# Side-chain changes at a nanobody interface with a DUF4440 protein

Target, a DUF4440 domain-containing protein from Actinomycetes: MLDDLLQLEHQGWQSLCDGTGADFYGRIMTEDAVMVLAHGQVFDRRAVIDSLNDAPGWRTYDISEERLVTLGHDDAAIVYTGRGYRAEGAPEFVALMSSVYTRKNGSWRLVLYQQTPVPVQ

Starting binder, a nanobody of 123 residues: QVQLVESGGGLVQAGGSLRLSCAASGALSIFIDFTWFRQAPGKEREFVAAVNTIDGTTTYLPSVKGRFTISRDNAKNTVYLQMSSLKPEDTAVYYCGGKRSYPFGGGEYYEYWGQGTQVTVSS

The two are predicted to dock like this:
Amino acid sequence: MLDDLLQLEHQGWQSLCDGTGADFYGRIMTEDAVMVLAHGQVFDRRAVIDSLNDAPGWRTYDISEERLVTLGHDDAAIVYTGRGYRAEGAPEFVALMSSVYTRKNGSWRLVLYQQTPVPVQ
Amino acid sequence: QVQLVESGGGLVQAGGSLRLSCAASGALSIFIDFTWFRQAPGKEREFVAAVNTIDGTTTYLPSVKGRFTISRDNAKNTVYLQMSSLKPEDTAVYYCGGKRSYPFGGGEYYEYWGQGTQVTVSS
Repeated sequence: MLDDLLQLEHQGWQSLCDGTGADFYGRIMTEDAVMVLAHGQVFDRRAVIDSLNDAPGWRTYDISEERLVTLGHDDAAIVYTGRGYRAEGAPEFVALMSSVYTRKNGSWRLVLYQQTPVPVQ
Repeated sequence: QVQLVESGGGLVQAGGSLRLSCAASGALSIFIDFTWFRQAPGKEREFVAAVNTIDGTTTYLPSVKGRFTISRDNAKNTVYLQMSSLKPEDTAVYYCGGKRSYPFGGGEYYEYWGQGTQVTVSS
């Protein structure tokens, strides 16, 4: 369901704005989940939590051009353009995001997150 | 907050050896790279050695290549600089730095620096 996964992506980005990202991603990531990051690192769940505990927050964000990729009844990905802003004006981070989710015990859990950076300006 | 603390400096005669340590308060895996640099009085900070955490590639200042070795021990959250064949021109405060980026960042990074450890090489 695109609306459900999009809602989760908004919650994730909001958690990066208000400093609660370690809590959010710590709860939603599966134990063997990974993030493949725009700067060339692959973080497991523990590394994501540790890295977000003292991360500077985004002022705001934007999600656009979202689409669903269905894999099965309990497995899907959402692909979108994500933008992060620290100051007024142009975004400081733009990437094409792929978030892969699986439903476990009635809840969607993040198993893979990949960022494809888009050059800004 | 992740902290980096250097140790292992001291006074040594030319031709001698020292091993510097850089202890991190958290996992080394959250860093993109680790860098040793040095600063002598009245001079600008100078790159000495780096290790990339993604592929393990090491890079050295040409004047120290073959004499210095950067390494790390992930179990101890520690980065090392093994210095051999020391020369008076190696006299400086040595700093350990680490470069981190955060998830959802576009390659921008934040540098973390220790307080430094003094290395003095007498002729």

The target site comprised a hydrophobic pocket, lined by residues including Trp13, Leu16, Tyr25, Trp58, Phe93 and Tyr113, and a more polar rim including His39, Gln41 and the stretch from Asp50 to Pro56. In the starting binder, CDR3 placed Phe104 in the pocket and residues 100 to 103 along the rim, while CDR1 and CDR2 lay near target Gln41.

Numbering is sequential along each chain, not by an antibody scheme, and all changes were in the binder. All structures and outcomes were predicted rather than measured, and real binding may differ.

## 1. F31H/I54Q/Y112H

Placed in the starting binder, F31H/I54Q/Y112H probably shifted predicted binding unfavorably. Binder Phe31 had made a backbone hydrogen bond to target Gln41, Ile54 had rested against target Gly40 and Gln41, and Tyr112 had grazed target Asp54. The variant could not be placed reliably, so the cause remained unclear. The starting binder stayed as the working design.

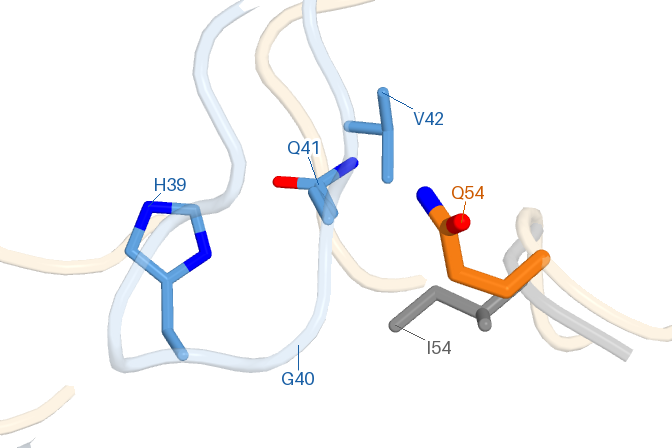
I54Q overlaid on the earlier pose near target Gly40 and Gln41, with the old side chain gray, the new one orange and target residues blue. Here and below, any dashes link polar atoms that lie close in one sampled model; the discussion ignores those that don't recur across predictions.

## 2. I54N/G105Y

For I54N/G105Y, the predicted effect on binding was about neutral. Binder Tyr105 lay against target Pro56, Trp58 and Arg86, whereas glycine had hardly reached the surface, but Asn54 loosened the contact with target Gly40 and Gln41. A gain may have offset a loss, or neither may have mattered much. Neither change was kept.

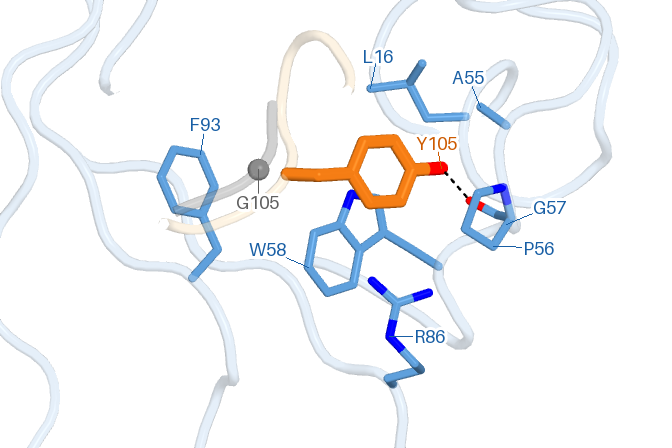
G105Y beside target Pro56, Trp58 and Arg86.

## 3. S101T/Y102L/P103K

S101T/Y102L/P103K was expected to weaken the complex and was discarded. Binder Ser101 had touched target His39, Tyr102 had lain along the rim, and Pro103 had covered target Leu37, Phe43, Ser51 and Leu52. A charged lysine plausibly suited that largely nonpolar patch poorly, but no dependable structure emerged and the changes could not be separated.

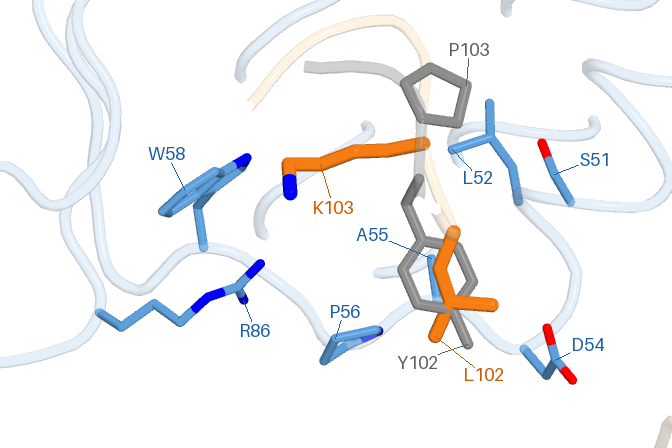
P103K and Y102L overlaid on the earlier pose near target Ser51, Leu52 and Pro56.

## 4. F104H

Taken on its own, F104H appeared neutral for predicted binding and was not adopted. Binder Phe104 had contacted target Trp13, Leu16, Tyr25, Met35 and Tyr113. Histidine instead met target Leu16 and Trp58, with hydrogen bonds to the Pro56 backbone and, through its own backbone, to Arg86. These bonds, and new contacts elsewhere, may have compensated for the reduced hydrophobic packing of the smaller, more polar ring.

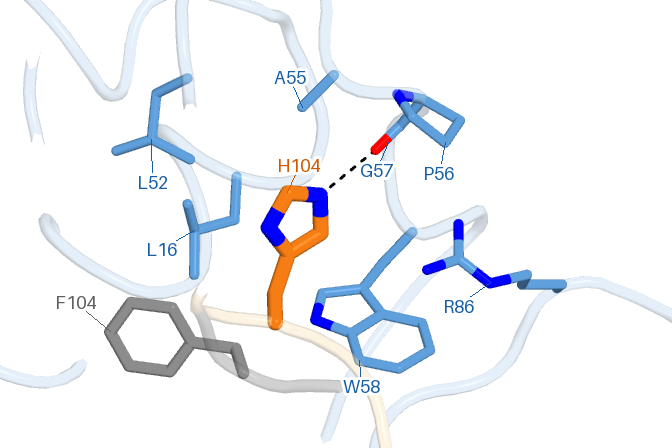
F104H among target Leu16, Pro56, Trp58 and Arg86.

## 5. P103R/G105I

In the working design, P103R/G105I shifted computed binding unfavorably and was dropped. The binding mode became uncertain. As in design 3, a long, charged side chain replaced binder Pro103 at a mostly hydrophobic patch, suggesting a similar mismatch. Isoleucine could also have restricted the loop at binder position 105, where glycine had only brushed target Trp58 and Phe93.

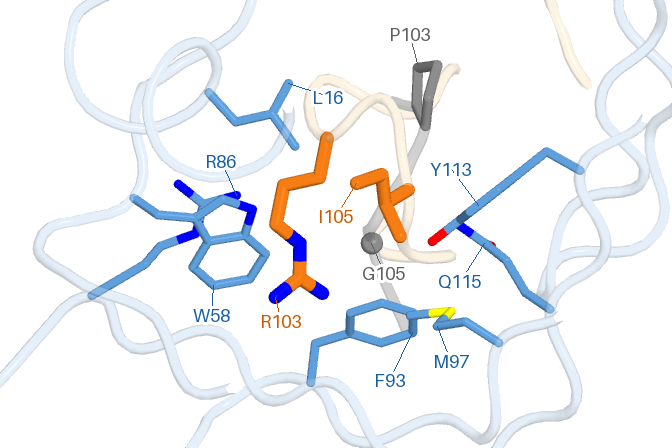
P103R and G105I overlaid on the earlier pose near target Trp58, Phe93 and Tyr113.

## 6. P103T/G106L

The prediction for P103T/G106L was favorable, and this became the working design. Binder Thr103 kept contact with target Leu52, hydrogen-bonded to target Ser51 and formed backbone bonds with target Ser51 and Gln115. Unlike proline, threonine offers both a hydroxyl and a backbone NH. Binder Leu106 settled against target Phe93, which glycine had scarcely reached, while binder Phe104 exchanged target Met35 for Trp58. Either change, or both, could have produced the gain.

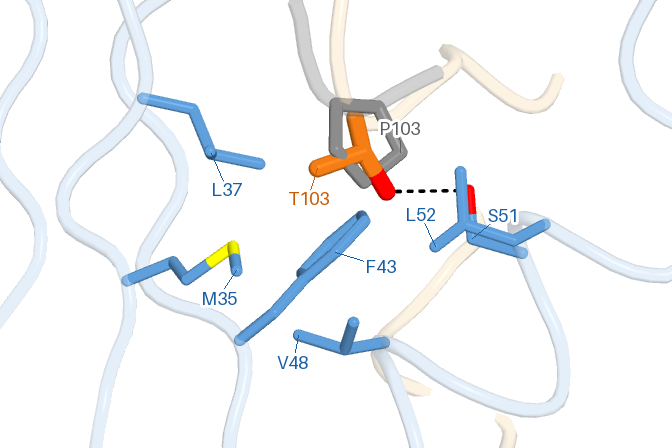
P103T beside target Leu37, Phe43, Ser51 and Leu52.

## 7. S101G/F104N

S101G/F104N was expected to weaken the complex greatly and was rejected. Binder Ser101 had touched target His39 and hydrogen-bonded to Gln41, while binder Phe104 had filled the pocket. No reliable arrangement was found for the variant. A small amide was probably a poor substitute for a ring in such aromatic surroundings, though losing the serine hydroxyl may have contributed.

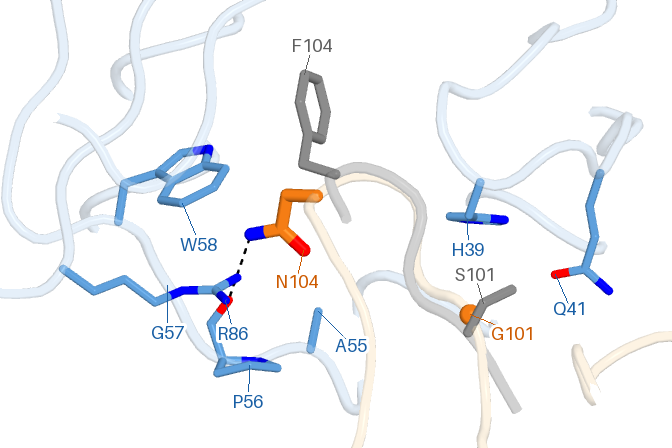
F104N and S101G with target His39, Gln41 and Trp58.

## 8. Y102K

By itself, Y102K appeared to disfavor predicted binding strongly and was set aside. Binder Tyr102 had covered target Ala55 and Pro56 and made a backbone hydrogen bond to target His39. The lysine's contacts could not be established, but a flexible, charged side chain was plausibly ill suited to this small nonpolar surface.

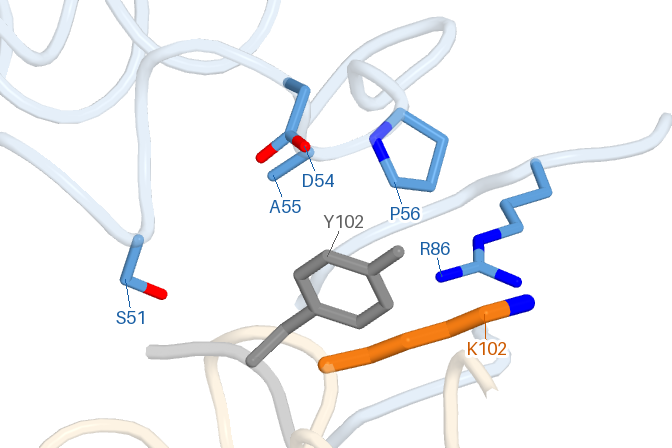
Y102K near target Ala55, Pro56 and Arg86.

## 9. R100L

Introduced into the working design, R100L shifted modelled binding unfavorably and was not kept. Binder Arg100 had hydrogen-bonded to target Ser51 and formed a salt bridge with target Asp54, whereas leucine merely skimmed Asp54. Binder Ala27 and Ile30 also lost target Asp50, and Tyr102 lost target Ala55. The cost may have reflected this wider loosening of the rim, with no new contacts in return.

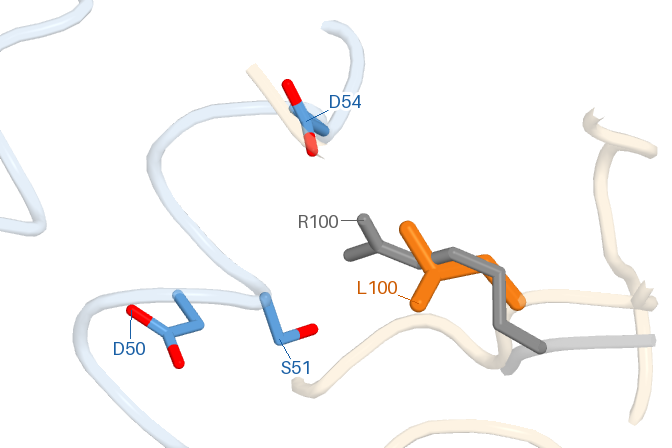
R100L beside target Asp50, Ser51 and Asp54.

## 10. R100N

For R100N, the computed effect was strongly unfavorable, and arginine stayed. Asparagine is neutral and could not reproduce the salt bridge with target Asp54. Polarity alone was evidently no substitute, but without a trustworthy structure the size of the loss went unexplained.

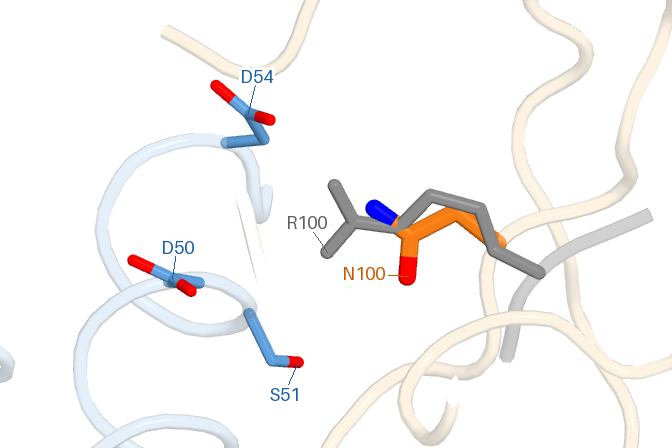
R100N beside target Asp50, Ser51 and Asp54.

## 11. Y102H/L106Q

Y102H/L106Q was expected to weaken the complex and was not carried forward. Binder His102 preserved tyrosine's contacts, and Gln106 stayed on target Phe93 while adding a hydrogen bond to the target Val94 backbone, so local contacts did not explain the result. Elsewhere, despite some new packing, binder Ile30, Ser101 and Phe104 lost their links to target Asp50, Gln41 and Trp13, respectively. Burying more polar side chains may also have carried a cost.

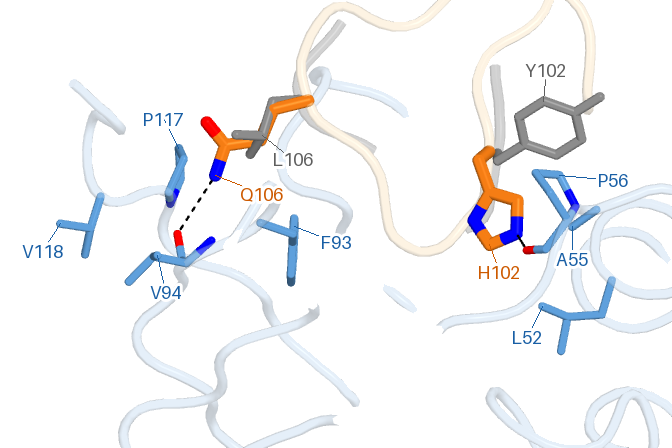
Y102H and L106Q with target Ala55, Pro56, Phe93 and Val94.

## 12. Y102L

Taken alone, Y102L appeared to favor predicted binding, and it entered the working design. Binder Leu102 retained the backbone bond to target His39 and the packing against Pro56, but no longer covered Ala55. No added contact explained the gain, although a wholly nonpolar side chain may have suited this surface better. The same change had been part of design 3, which suggested that its companions, or that background, had caused the earlier loss.

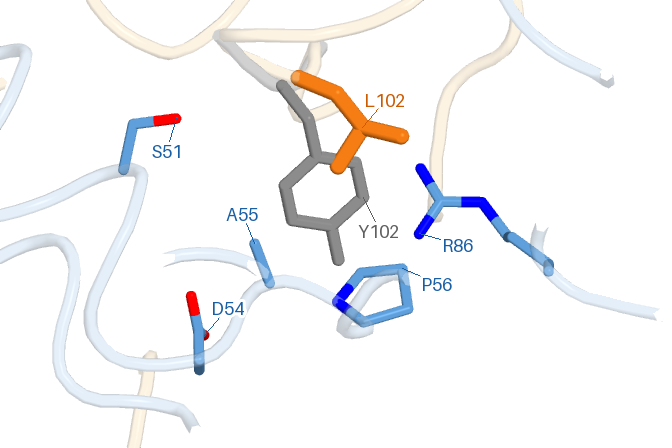
Y102L beside target Ala55 and Pro56.

## 13. Y110K

Placed in the working design, Y110K shifted predicted binding sharply for the worse and was rejected. Binder Tyr110 had rested on target Pro56, whereas lysine hydrogen-bonded to the backbone of target Asp54. Binder Ala27 lost target Ala47, though Ser101 and Leu106 gained contacts. With only leucine at binder position 102, removing the ring may have left target Ala55 and Pro56 too thinly covered.

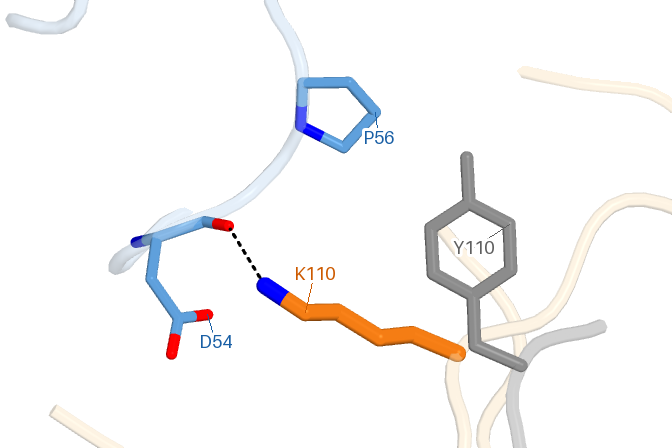
Y110K near target Asp54 and Pro56.

## 14. L102H/T103V/F104Y

The prediction for L102H/T103V/F104Y was strongly unfavorable, and the working design stood. Valine removed the binder Thr103 hydroxyl that had bonded to target Ser51, histidine brought polarity beside target Pro56, and tyrosine added a hydroxyl to the pocket-filling ring. Each was a plausible liability, but the modelled complex was too uncertain to distinguish among them.

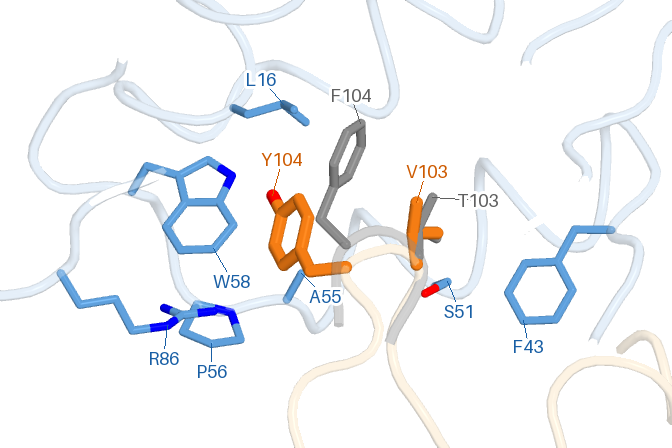
F104Y and T103V with target Leu16, Phe43, Ser51 and Trp58.

## 15. L102F/Y110K

L102F/Y110K was expected to strengthen the complex, and both changes were kept. Binder Phe102 covered target Ala55 as well as Pro56 and preserved the backbone bond to His39, while binder Lys110 made no lasting contact. This design differed from design 13 only at position 102, so phenylalanine was clearly preferred over leucine when Lys110 was present. Its ring may have replaced the packing once supplied by Tyr110. Whether lysine itself helped was not established.

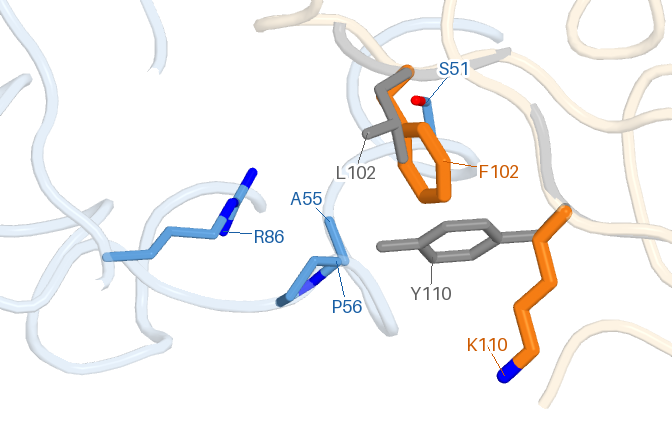
L102F and Y110K with target Ala55 and Pro56.

## 16. F34L/I54V/R100G

Taken together, F34L/I54V/R100G appeared to favor predicted binding and became part of the working design. Binder position 34 had no stable target contact before or after, Val54 touched target Gln41 more lightly than isoleucine, and Gly100 gave up arginine's bonds to target Ser51 and Asp54.

The gains lay elsewhere: binder Val2 met target Asp50, Ser101 formed a backbone bond to target Ser51, and Thr103 reached target Val48. Glycine may have let the loop settle against the helix in a way that leucine and asparagine had not, but it was not tested alone.

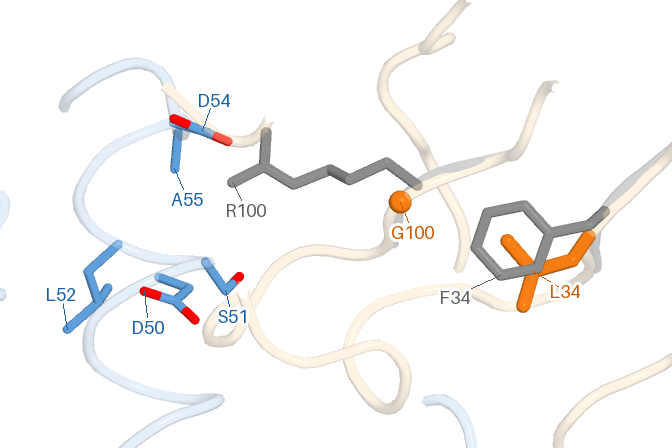
R100G and F34L with target Asp50, Ser51 and Asp54.

## 17. F104W/Y112F

In the working design, F104W/Y112F shifted computed binding unfavorably and was discarded. Binder Trp104 kept most pocket contacts and hydrogen-bonded to target Tyr113, while Thr103 moved from target Leu52 to Leu37. Binder Phe112 still touched target Asp54 but lacked tyrosine's hydrogen bond, and binder Lys110 gained a salt bridge to that aspartate. Crowding by the larger ring or loss of the hydroxyl may have outweighed the new bonds.

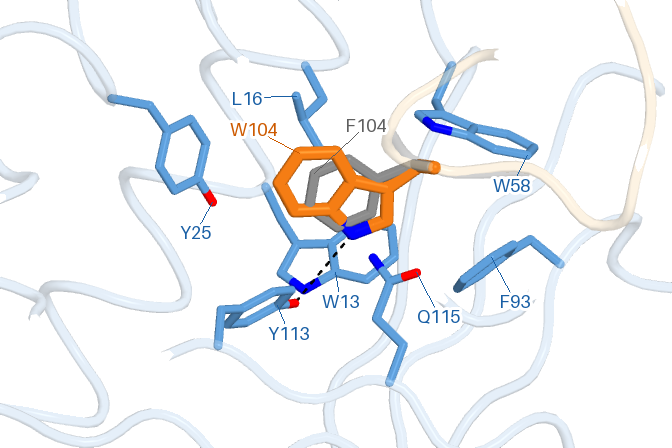
F104W among target Trp13, Tyr25, Trp58 and Tyr113.

## 18. I32Q/F104I

For I32Q/F104I, the predicted effect was strongly unfavorable, and neither change was kept. Binder position 32 remained at the fringe, near target Gln41. Binder Ile104 retained only target Leu16 and Trp58 from phenylalanine's broad pocket contacts, and binder Ser101 and Thr103 lost their backbone bonds to target Ser51 despite some new packing. An underfilled pocket was the likelier cause, although the changes were not separated.

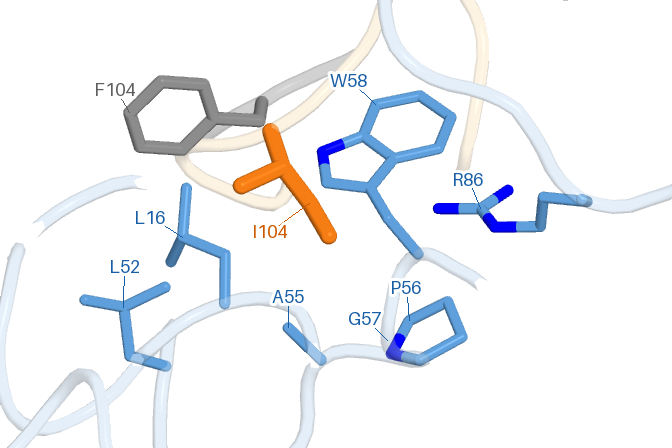
F104I near target Leu16, Leu52 and Trp58.

## Final design and interface preferences

Design 16 was the best overall: QVQLVESGGGLVQAGGSLRLSCAASGALSIFIDLTWFRQAPGKEREFVAAVNTVDGTTTYLPSVKGRFTISRDNAKNTVYLQMSSLKPEDTAVYYCGGKGSFTFGLGEYKEYWGQGTQVTVSS

It carried F34L/I54V/R100G/Y102F/P103T/G106L/Y110K relative to the starting binder. Its predicted binding was far better, and its interface was modelled with confidence.

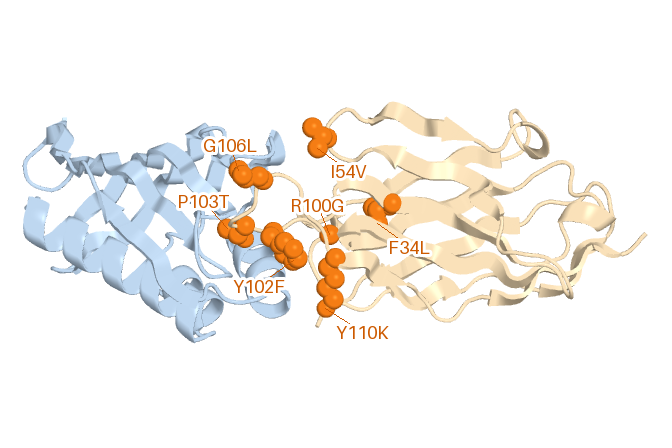
The final complex, with the target pale blue, the binder pale orange and side chains that differ from the start as orange spheres.

The predictions favored an interface centered on binder residues 101 to 104. Phenylalanine at 104 filled the aromatic pocket, and histidine matched it in the starting background. The best designs had threonine at 103 to bond with target Ser51, serine at 101 to bond with target Gln41, and leucine at 106 against target Phe93. Position 102 favored a nonpolar side chain over target Pro56, with phenylalanine preferred once binder Tyr110 was gone. Around this core, CDR1 held target Gln41, Phe43 and Ala47, while the binder's N-terminus and Tyr112 engaged target Asp54.

The predictions disfavored lysine at binder position 102, Lys110 combined with Leu102, and leucine or asparagine at 100, although the Arg100 salt bridge was dispensable in the design carrying glycine. On the weaker evidence of combined changes, they also argued against long, positively charged side chains at 103 and against asparagine, isoleucine or rings larger than phenylalanine at 104.